# Reading an antibody's interface with a UPF0225 protein

The starting design is an antibody Fv that lays its heavy-chain loops across the strands and an adjoining loop of its target, UPF0225 protein CYQ88_06600 from Piscirickettsiaceae. Every structure and binding outcome here is a computer prediction, with no laboratory measurement behind it.

Target sequence: MSKLCPCGSKKTYSNCCEPFHLGQATAQTAEALMRSRYSAYVLENETYLLKTWAKTTRPGQIPFEKGLVWTKLRVIKTQKGQATDTEGKVWFKAYYQQADQKGVMSEKSFFIRDEQSQWVYVNGEVR

Starting design: VH: QVQLQQSGPRLVRPSQTLSLTCAISGDSDSIRIPGLSWIRQSPSRGLEWLGRTFYVMYYINDYAVSVKSRITVNPDTSRNQFTLQLNSVTPEDTALYYCARLKPGGLALDIWGQGTLVTVSS VL: QSALTQPASVSGSPGQSITISCTGTSSDDGSLKYISWYQQHPDKAPKVLLYEASKRKSGVSSRFSGSKSGNTASLTISGLQAEDQADYHCSSLGEGGRYVFGGGTKLTVL

Structure prediction before any mutation:
Amino acid sequence: MSKLCPCGSKKTYSNCCEPFHLGQATAQTAEALMRSRYSAYVLENETYLLKTWAKTTRPGQIPFEKGLVWTKLRVIKTQKGQATDTEGKVWFKAYYQQADQKGVMSEKSFFIRDEQSQWVYVNGEVR
Amino acid sequence: QVQLQQSGPRLVRPSQTLSLTCAISGDSDSIRIPGLSWIRQSPSRGLEWLGRTFYVMYYINDYAVSVKSRITVNPDTSRNQFTLQLNSVTPEDTALYYCARLKPGGLALDIWGQGTLVTVSS
Amino acid sequence: QSALTQPASVSGSPGQSITISCTGTSSDDGSLKYISWYQQHPDKAPKVLLYEASKRKSGVSSRFSGSKSGNTASLTISGLQAEDQADYHCSSLGEGGRYVFGGGTKLTVL
Repeated sequence: MSKLCPCGSKKTYSNCCEPFHLGQATAQTAEALMRSRYSAYVLENETYLLKTWAKTTRPGQIPFEKGLVWTKLRVIKTQKGQATDTEGKVWFKAYYQQADQKGVMSEKSFFIRDEQSQWVYVNGEVR
Repeated sequence: QVQLQQSGPRLVRPSQTLSLTCAISGDSDSIRIPGLSWIRQSPSRGLEWLGRTFYVMYYINDYAVSVKSRITVNPDTSRNQFTLQLNSVTPEDTALYYCARLKPGGLALDIWGQGTLVTVSS
Repeated sequence: QSALTQPASVSGSPGQSITISCTGTSSDDGSLKYISWYQQHPDKAPKVLLYEASKRKSGVSSRFSGSKSGNTASLTISGLQAEDQADYHCSSLGEGGRYVFGGGTKLTVL
């Protein structure tokens, strides 16, 4: 079964986020990192999520909830976060379903470069 | 503007559970804030970070090693607040307890509650 | 035993400038990477003045400034005023969202 990438790129997972999750590629922009991290949440890939989290804000573990399903991602806009930038912001909405209820989470996410000049997630404003 | 209002009992007996609340107002949309920390202050120990709770796709908690076996923080979405529980308290847990918000996009605790003085004694 | 060392007290006269130091004792990565400074008046909650060593929170007087050099961060208060009399705490954000606070400095304005 060839499945589309959860991030909503309309590419297959193997041609979109899987190379990032396997360590075969690194995200070149904050938006690319954010999309790869969303896919990792959908797939419950804790290792990738923690690896791409700024050390200062990185949690000890991620308590994935049974019965919570992330169904759609919409990137609203970005500010900076390009190859030449040192910081970036991404606004997105993530849609979910749990116990027959549907909901949406909105976030303004903040990204910086780590010591190896890789994009990492810091934190965000969630609504 | 976001404000943090604290409440809870001022006296707790040894071996019982200390329970405190931190209510969020001024942004009535959600308790899904970027981060809430609990800090306590005593004359002998100064300021001591106890833990944090935040929401990113899931509610996540991190606790200080010194208390992690005894501490729990739970969100209460119906009341737009967080409840701290610290089990099996001793007189060494006597302190002024604060909740404080992590600045969005930053790393400082930029908004603090007013504080709740909790005395643990018989 | 705090990983951040502050002098227990400092004093100055109105109009003078003073500096409060915050020194890391650990070789841990990032021990002084994200320094914040808090002012605390008696019976009040701490109030953030500076974050990331030198950035002022909106509404904080430009009389407060900060710097970091090597293993030491500094808070400088210029043009001392009576209301500056308070306790001052530095904090560091280490790995995993864990804050460490200095022991605090009592500033007396004479």

Numbering runs sequentially along each chain, without an antibody numbering scheme. In CDR-H2, heavy-chain Met57 sits in a pocket formed by target Tyr38, Tyr41, Trp70, Ala94 and Met105. CDR-H3 meets the target strand carrying Asn123 and Glu125, while CDR-L3 hydrogen-bonds to the backbone of target Lys55 and Thr56. Each mutant is built from and compared with the parent sequence, meaning the best design so far.

## CDR-H2 and the light-chain loops

What happens on changing heavy-chain arginine 52 to asparagine and heavy-chain tyrosine 58 to phenylalanine? Predicted affinity falls sharply. In the parent sequence, the arginine hydrogen-bonds to the backbone of target Thr57, and the tyrosine to target Trp70. A shorter side chain and a missing hydroxyl could forfeit both bonds, but the mutant cannot be placed reliably enough to tell.

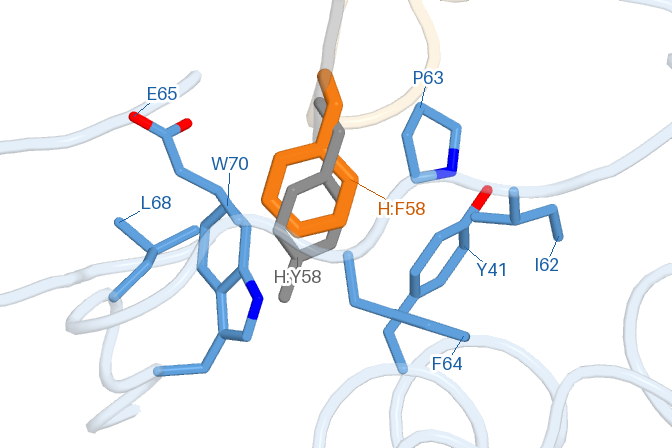
Heavy-chain tyrosine 58 to phenylalanine near target Tyr41 and Trp70, with the old side chain gray, the new one orange and target residues blue. The close-ups each come from a single predicted structure, whose polar contacts are dashed; only those that persist from model to model count as bonds in the text.

Suppose heavy-chain tyrosine 58 to phenylalanine comes instead with light-chain tyrosine 34 to alanine? This mutant is predicted to bind more weakly. The phenylalanine still lies against target Tyr41, Phe64 and Glu65 but cannot hydrogen-bond to Trp70. In CDR-L1, alanine gives up the tyrosine's contact with target Thr56. Either loss could account for the decline.

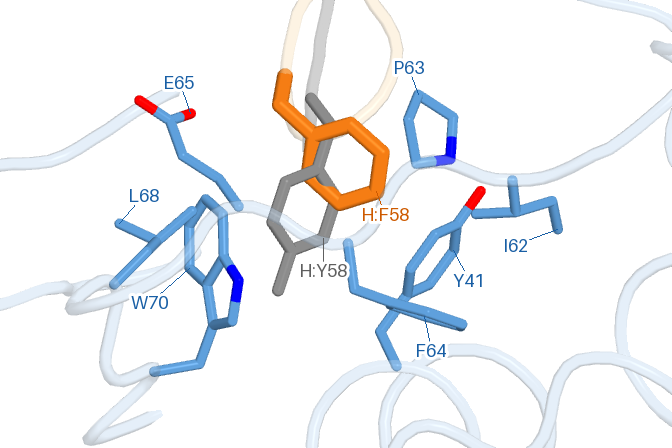
Heavy-chain tyrosine 58 to phenylalanine, with target Tyr41, Pro63, Phe64 and Trp70.

How does heavy-chain arginine 52 to tyrosine fare alongside light-chain glutamate 95 to leucine? The pair is predicted to be severely damaging. It removes the arginine that bonds to target Thr57 and the acidic side chain resting against target Lys55. Those polar partnerships may matter, although no trustworthy bound structure emerges to show what replaces them.

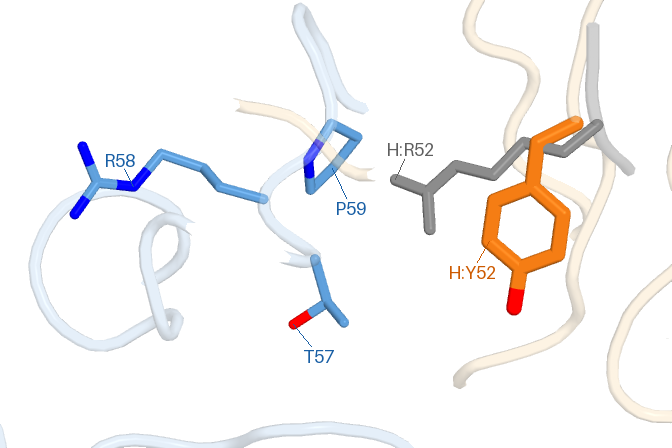
Heavy-chain arginine 52 to tyrosine beside target Thr57, Arg58 and Pro59.

## CDR-H3, CDR-H2 and CDR-L3

What follows from heavy-chain isoleucine 60 to valine with heavy-chain proline 104 to leucine? Predicted affinity is lower. Valine keeps the contact with target Pro59 and adds Pro63, while leucine extends the proline's contact with target Glu125 to Lys108, Phe110, Asn123 and Gly124. However, heavy-chain Asp62 and Gly106 lose their hydrogen bonds to target Gly60 and Asn123, respectively. Touching more residues need not mean fitting better.

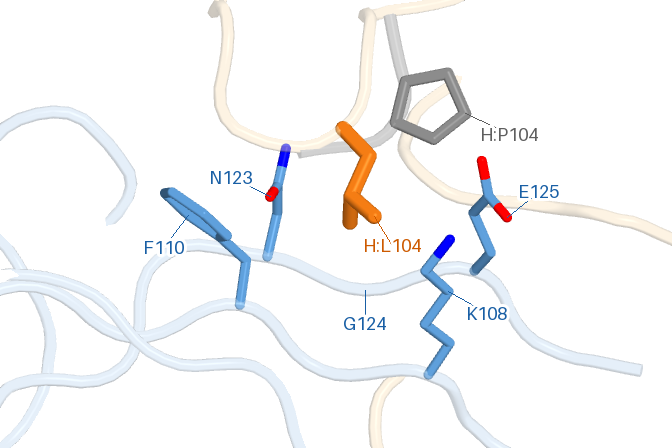
Heavy-chain proline 104 to leucine, with target Lys108, Phe110, Asn123 and Glu125.

What about heavy-chain tyrosine 59 to histidine and light-chain glutamate 95 to aspartate? Together they are predicted to diminish binding greatly. Both the tyrosine and the histidine only graze target Pro63. The shorter aspartate loses hold of target Lys55, and neighbouring light-chain Gly96 and Gly97 lose their backbone bonds to target Lys55 and Thr56. This loosening of CDR-L3 is a plausible cause, whichever substitution triggers it.

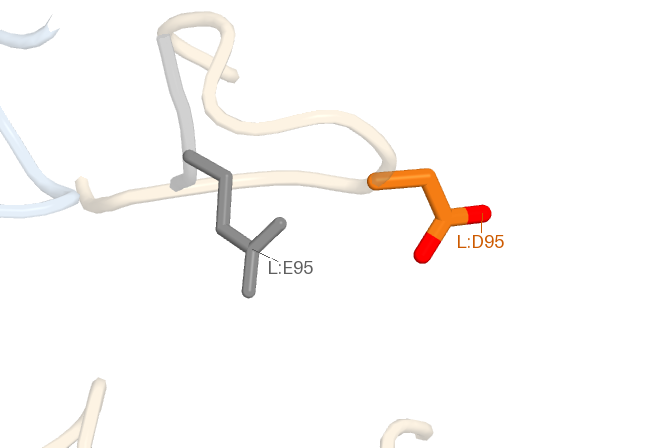
Light-chain glutamate 95 to aspartate, with the old binder overlaid on the new pose and no target residue near enough to draw.

And if light-chain glutamate 95 to aspartate accompanies heavy-chain tyrosine 58 to threonine? Predicted affinity rises, and both substitutions enter the parent sequence. Threonine abandons the tyrosine's contacts, including the bond to target Trp70, to nestle against target Pro63 and hydrogen-bond to its backbone. A short hydroxyl-bearing side chain seems suited to this loop. The aspartate only brushes target Lys55 and Thr56, making threonine the likelier contributor, though neither is tested alone.

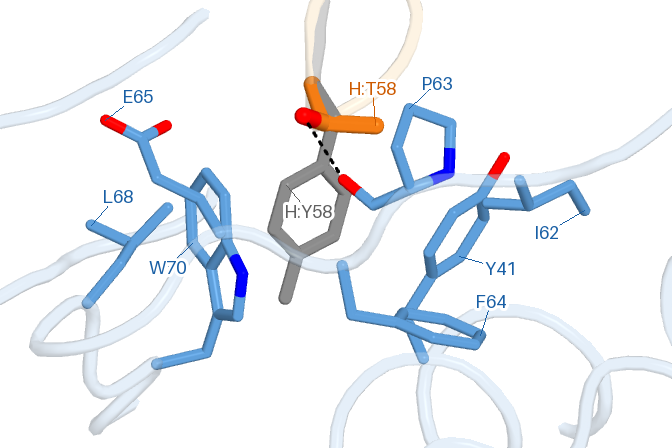
Heavy-chain tyrosine 58 to threonine, with target Tyr41, Pro63 and Trp70.

Where do heavy-chain isoleucine 60 to asparagine and heavy-chain glycine 106 to arginine lead? The mutant is predicted to bind far more weakly. Polar asparagine only skims target Pro59, where isoleucine offers a nonpolar surface, and arginine loses the glycine's backbone bond to target Asn123. Heavy-chain Thr58 also lets go of target Pro63, so the disturbance appears to spread.

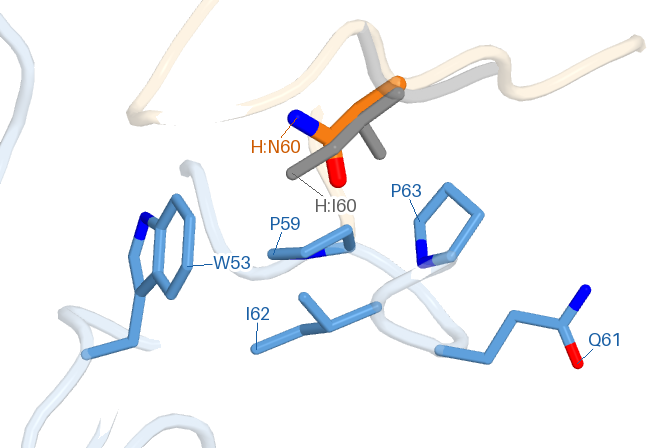
Heavy-chain isoleucine 60 to asparagine near target Pro59, Ile62 and Pro63.

What is the effect of heavy-chain proline 104 to leucine with heavy-chain glycine 106 to alanine? Predicted affinity is much lower. Leucine trades target Glu125 for Lys108, Asn123 and Gly124, while alanine loses the backbone bond to target Asn123. Proline restricts a backbone and glycine permits unusual turns, so replacing both may disfavor the bound shape of CDR-H3.

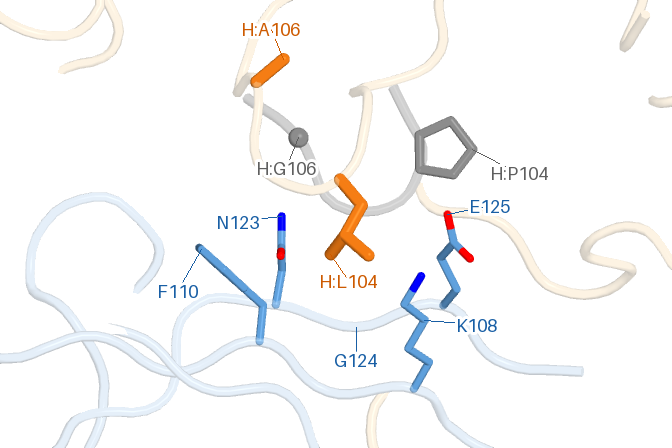
Heavy-chain proline 104 to leucine and glycine 106 to alanine, with target Lys108, Asn123 and Glu125.

## The pocket and the neighbouring strands

How does the design respond to heavy-chain methionine 57 to phenylalanine and light-chain glycine 94 to leucine? These substitutions are predicted to boost binding, and both are carried forward. Phenylalanine keeps the methionine's pocket contacts and also reaches target Phe92. Light-chain position 94 remains at the fringe of target Thr56. A rigid ring filling an aromatic pocket is the natural explanation, though a contribution from leucine cannot be excluded.

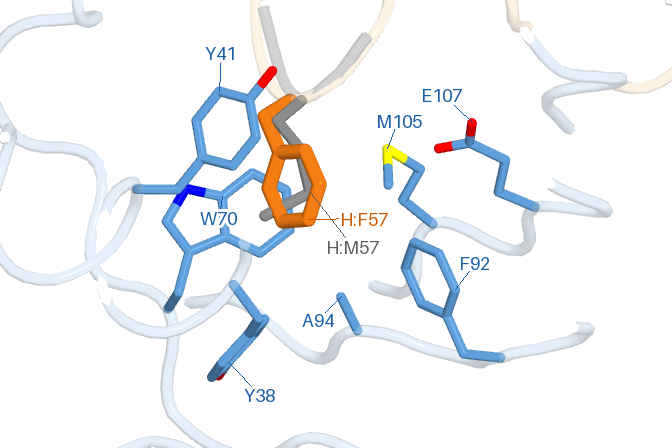
Heavy-chain methionine 57 to phenylalanine among target Tyr38, Tyr41, Trp70 and Phe92.

What comes of heavy-chain valine 56 to alanine plus heavy-chain glycine 106 to serine? The pair is predicted to be tolerated, with no clear gain, so the parent sequence stays. Alanine touches target Trp53 as valine does. Serine loses the glycine's bond to target Asn123, which suggests that losing this bond does not by itself explain the earlier declines.

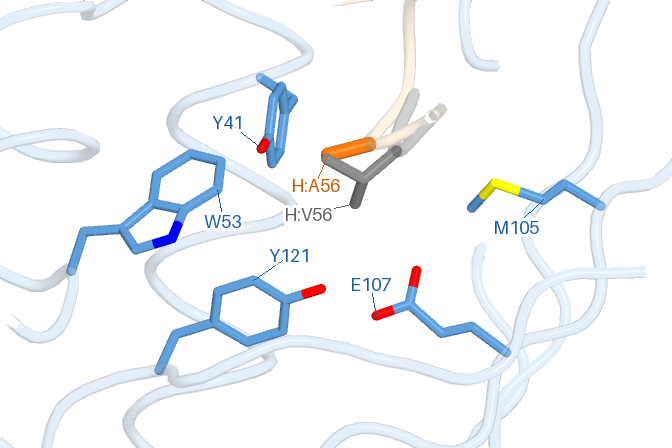
Heavy-chain valine 56 to alanine, with target Tyr41, Trp53 and Tyr121.

What if heavy-chain arginine 32 to lysine joins heavy-chain proline 104 to leucine? Predicted affinity falls. In CDR-H1, lysine rests on target Val126 where arginine meets Arg127, and heavy-chain Asp29 gains a salt bridge to target Arg127. Leucine leaves target Glu125 for Asn123 and Gly124, and heavy-chain Gly106 loses its hydrogen bond. This leucine has now accompanied a decline with several different partners, pointing to a preference for proline.

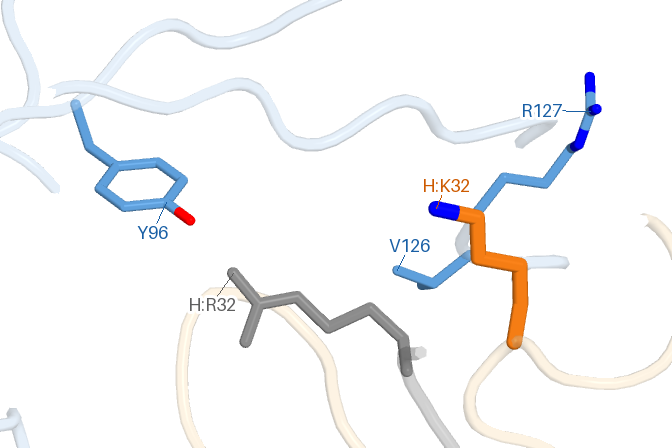
Heavy-chain arginine 32 to lysine beside target Tyr96, Val126 and Arg127.

How do heavy-chain isoleucine 33 to serine and light-chain tyrosine 99 to tryptophan perform? Predicted affinity is about the same, and neither is kept. Unlike isoleucine, serine engages the target, bonding to the backbone of Gly124 and touching Val126. Neither aromatic residue at light-chain position 99 makes a lasting contact. The added interactions bring no evident net benefit.

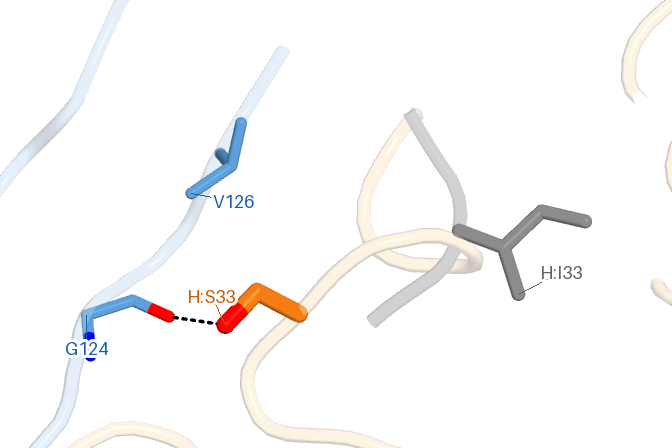
Heavy-chain isoleucine 33 to serine near target Gly124 and Val126, with the old binder overlaid on the new pose.

And heavy-chain isoleucine 33 to serine with heavy-chain valine 56 to serine? Predicted binding is essentially unchanged, leaving the parent sequence in place. Heavy-chain Ser33 now only grazes target Gly124 and Val126. Heavy-chain Ser56 exchanges the valine's contact with target Trp53 for a hydrogen bond to target Glu107. With both nonpolar and polar neighbours, this site seems to accept small residues of either kind.

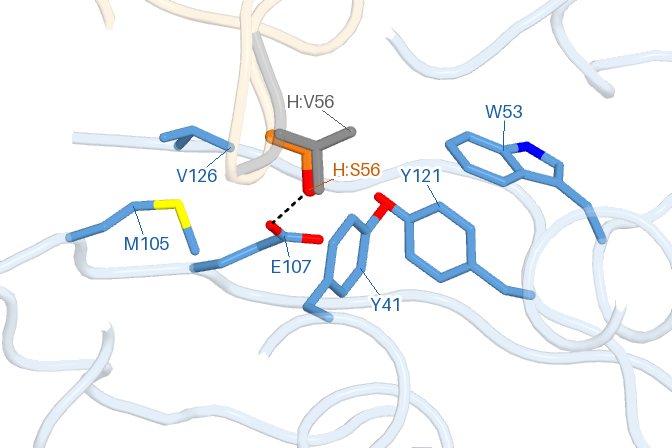
Heavy-chain valine 56 to serine, with target Trp53, Met105 and Glu107.

## Along the target's loop and into the pocket

What results from heavy-chain serine 28 to tyrosine and heavy-chain arginine 52 to lysine? The combination is predicted to diminish binding. Heavy-chain position 28 has no stable target contact in either form. Lysine preserves the arginine's charge but loses its bond to the backbone of target Thr57, suggesting that arginine's reach and hydrogen-bonding geometry matter beyond charge.

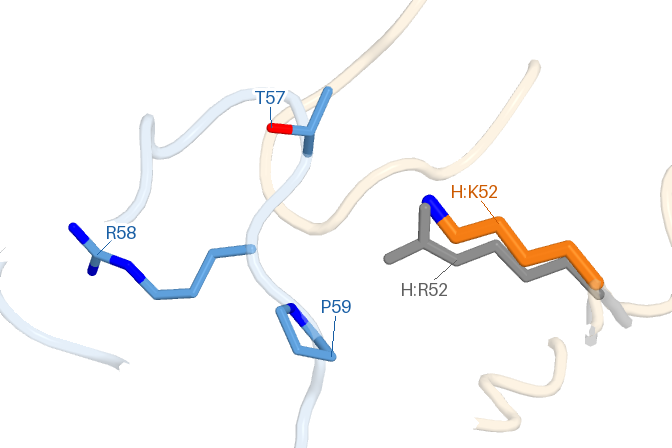
Heavy-chain arginine 52 to lysine beside target Thr57, Arg58 and Pro59.

Suppose heavy-chain isoleucine 60 to asparagine is paired with light-chain glycine 96 to tryptophan? Predicted affinity falls steeply. Tryptophan retains the backbone bond to target Lys55 and adds contacts with target Arg58, Pro59 and Gly60. Yet heavy-chain Asp62 loses its grip on that same stretch, perhaps crowded out by the ring. Asparagine also gives up the isoleucine's close fit against target Pro59 and Ile62.

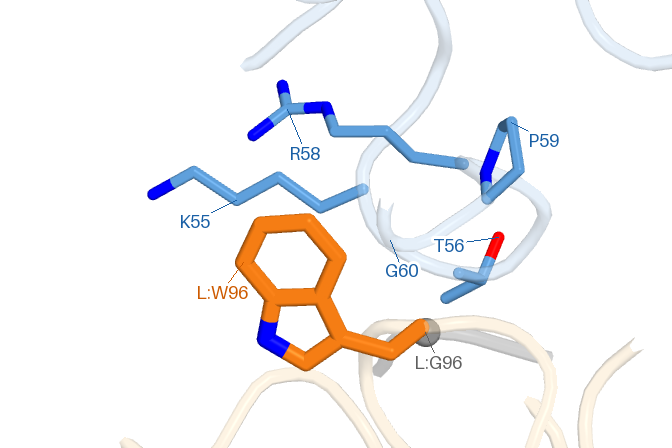
Light-chain glycine 96 to tryptophan, with target Lys55, Arg58, Pro59 and Gly60.

What do heavy-chain serine 30 to leucine and heavy-chain phenylalanine 57 to asparagine do? They are predicted to be highly damaging. Leucine loses only a glancing contact with target Arg127. Asparagine, however, leaves the aromatic pocket to bond with the backbone of target Pro63. The antibody shifts, and heavy-chain Phe54 and Tyr55 part from target Trp53 and Met105, respectively. A hydrophobic residue in the pocket probably anchors the surrounding loop.

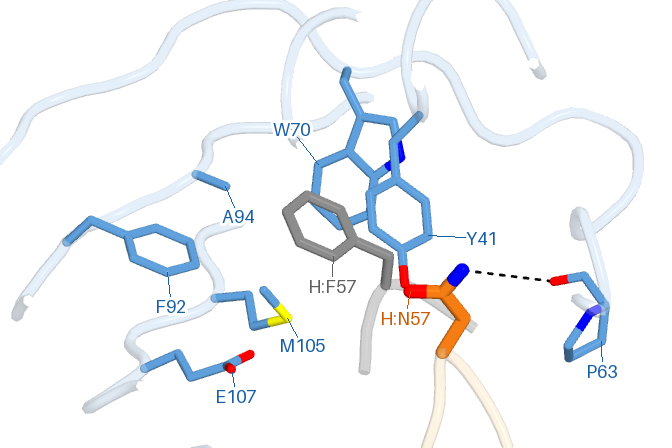
Heavy-chain phenylalanine 57 to asparagine, with target Tyr41, Pro63, Trp70 and Phe92.

How does heavy-chain tyrosine 55 to methionine combine with heavy-chain threonine 58 to phenylalanine? This mutant is predicted to bind much more weakly. Methionine keeps the tyrosine's contact with target Val126 but loses Met105. Phenylalanine spreads over target Tyr41, Ile62, Pro63 and Phe64 without making the threonine's hydrogen bond. The broader contact apparently does not repay these losses.

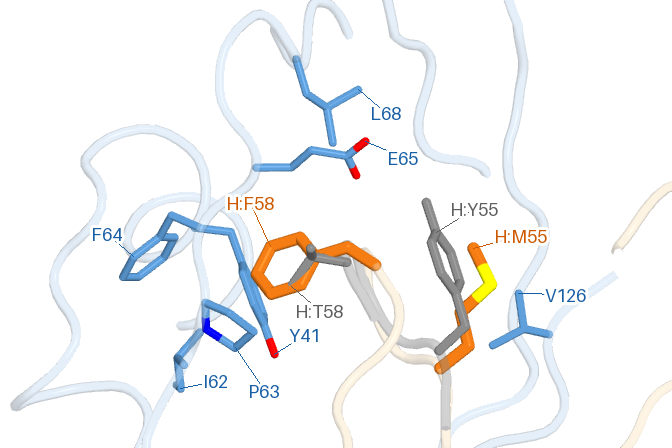
Heavy-chain threonine 58 to phenylalanine and tyrosine 55 to methionine, with target Tyr41, Pro63, Phe64 and Val126.

## The whole interface

The best design carries heavy-chain tyrosine 58 to threonine and methionine 57 to phenylalanine, with light-chain glutamate 95 to aspartate and glycine 94 to leucine. Its predicted affinity is far higher than the starting design's, and its interface is modelled with confidence.

Final design: VH: QVQLQQSGPRLVRPSQTLSLTCAISGDSDSIRIPGLSWIRQSPSRGLEWLGRTFYVFTYINDYAVSVKSRITVNPDTSRNQFTLQLNSVTPEDTALYYCARLKPGGLALDIWGQGTLVTVSS VL: QSALTQPASVSGSPGQSITISCTGTSSDDGSLKYISWYQQHPDKAPKVLLYEASKRKSGVSSRFSGSKSGNTASLTISGLQAEDQADYHCSSLLDGGRYVFGGGTKLTVL

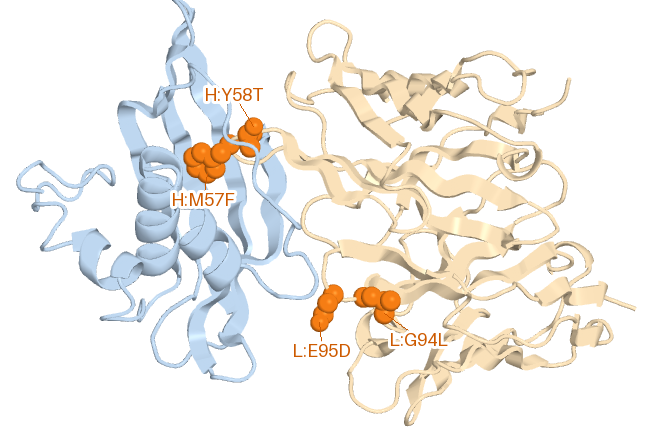
The final complex, with the target pale blue, the binder pale orange and the side chains that differ from the start as orange spheres.

The predictions favor an interface centred on CDR-H2. Heavy-chain position 57 suits a hydrophobic side chain, with phenylalanine in the best design, to fill the pocket around target Trp70 and Phe92. Beside it, heavy-chain Thr58 offers a short hydroxyl to the backbone of target Pro63. Heavy-chain Phe54, Tyr55 and Ile60 cover nonpolar patches, while heavy-chain Arg52 and Asp62 hydrogen-bond to the backbone of the target's loop.

Around this core, the predictions favor keeping heavy-chain Pro104 against target Glu125, light-chain Tyr34 against target Thr56, and light-chain Gly96 and Gly97 paired with the backbone of target Lys55 and Thr56. Small replacements appear tolerated at heavy-chain positions 33 and 56, as does serine at heavy-chain position 106.

Because the substitutions come in pairs, single-position preferences remain inferences. With that caution, the predictions argue against replacing heavy-chain Arg52, and against giving the heavy chain asparagine at 57 or 60, phenylalanine at 58 or leucine at 104. Outside the pocket, they give no reason to add bulk at the expense of existing hydrogen bonds.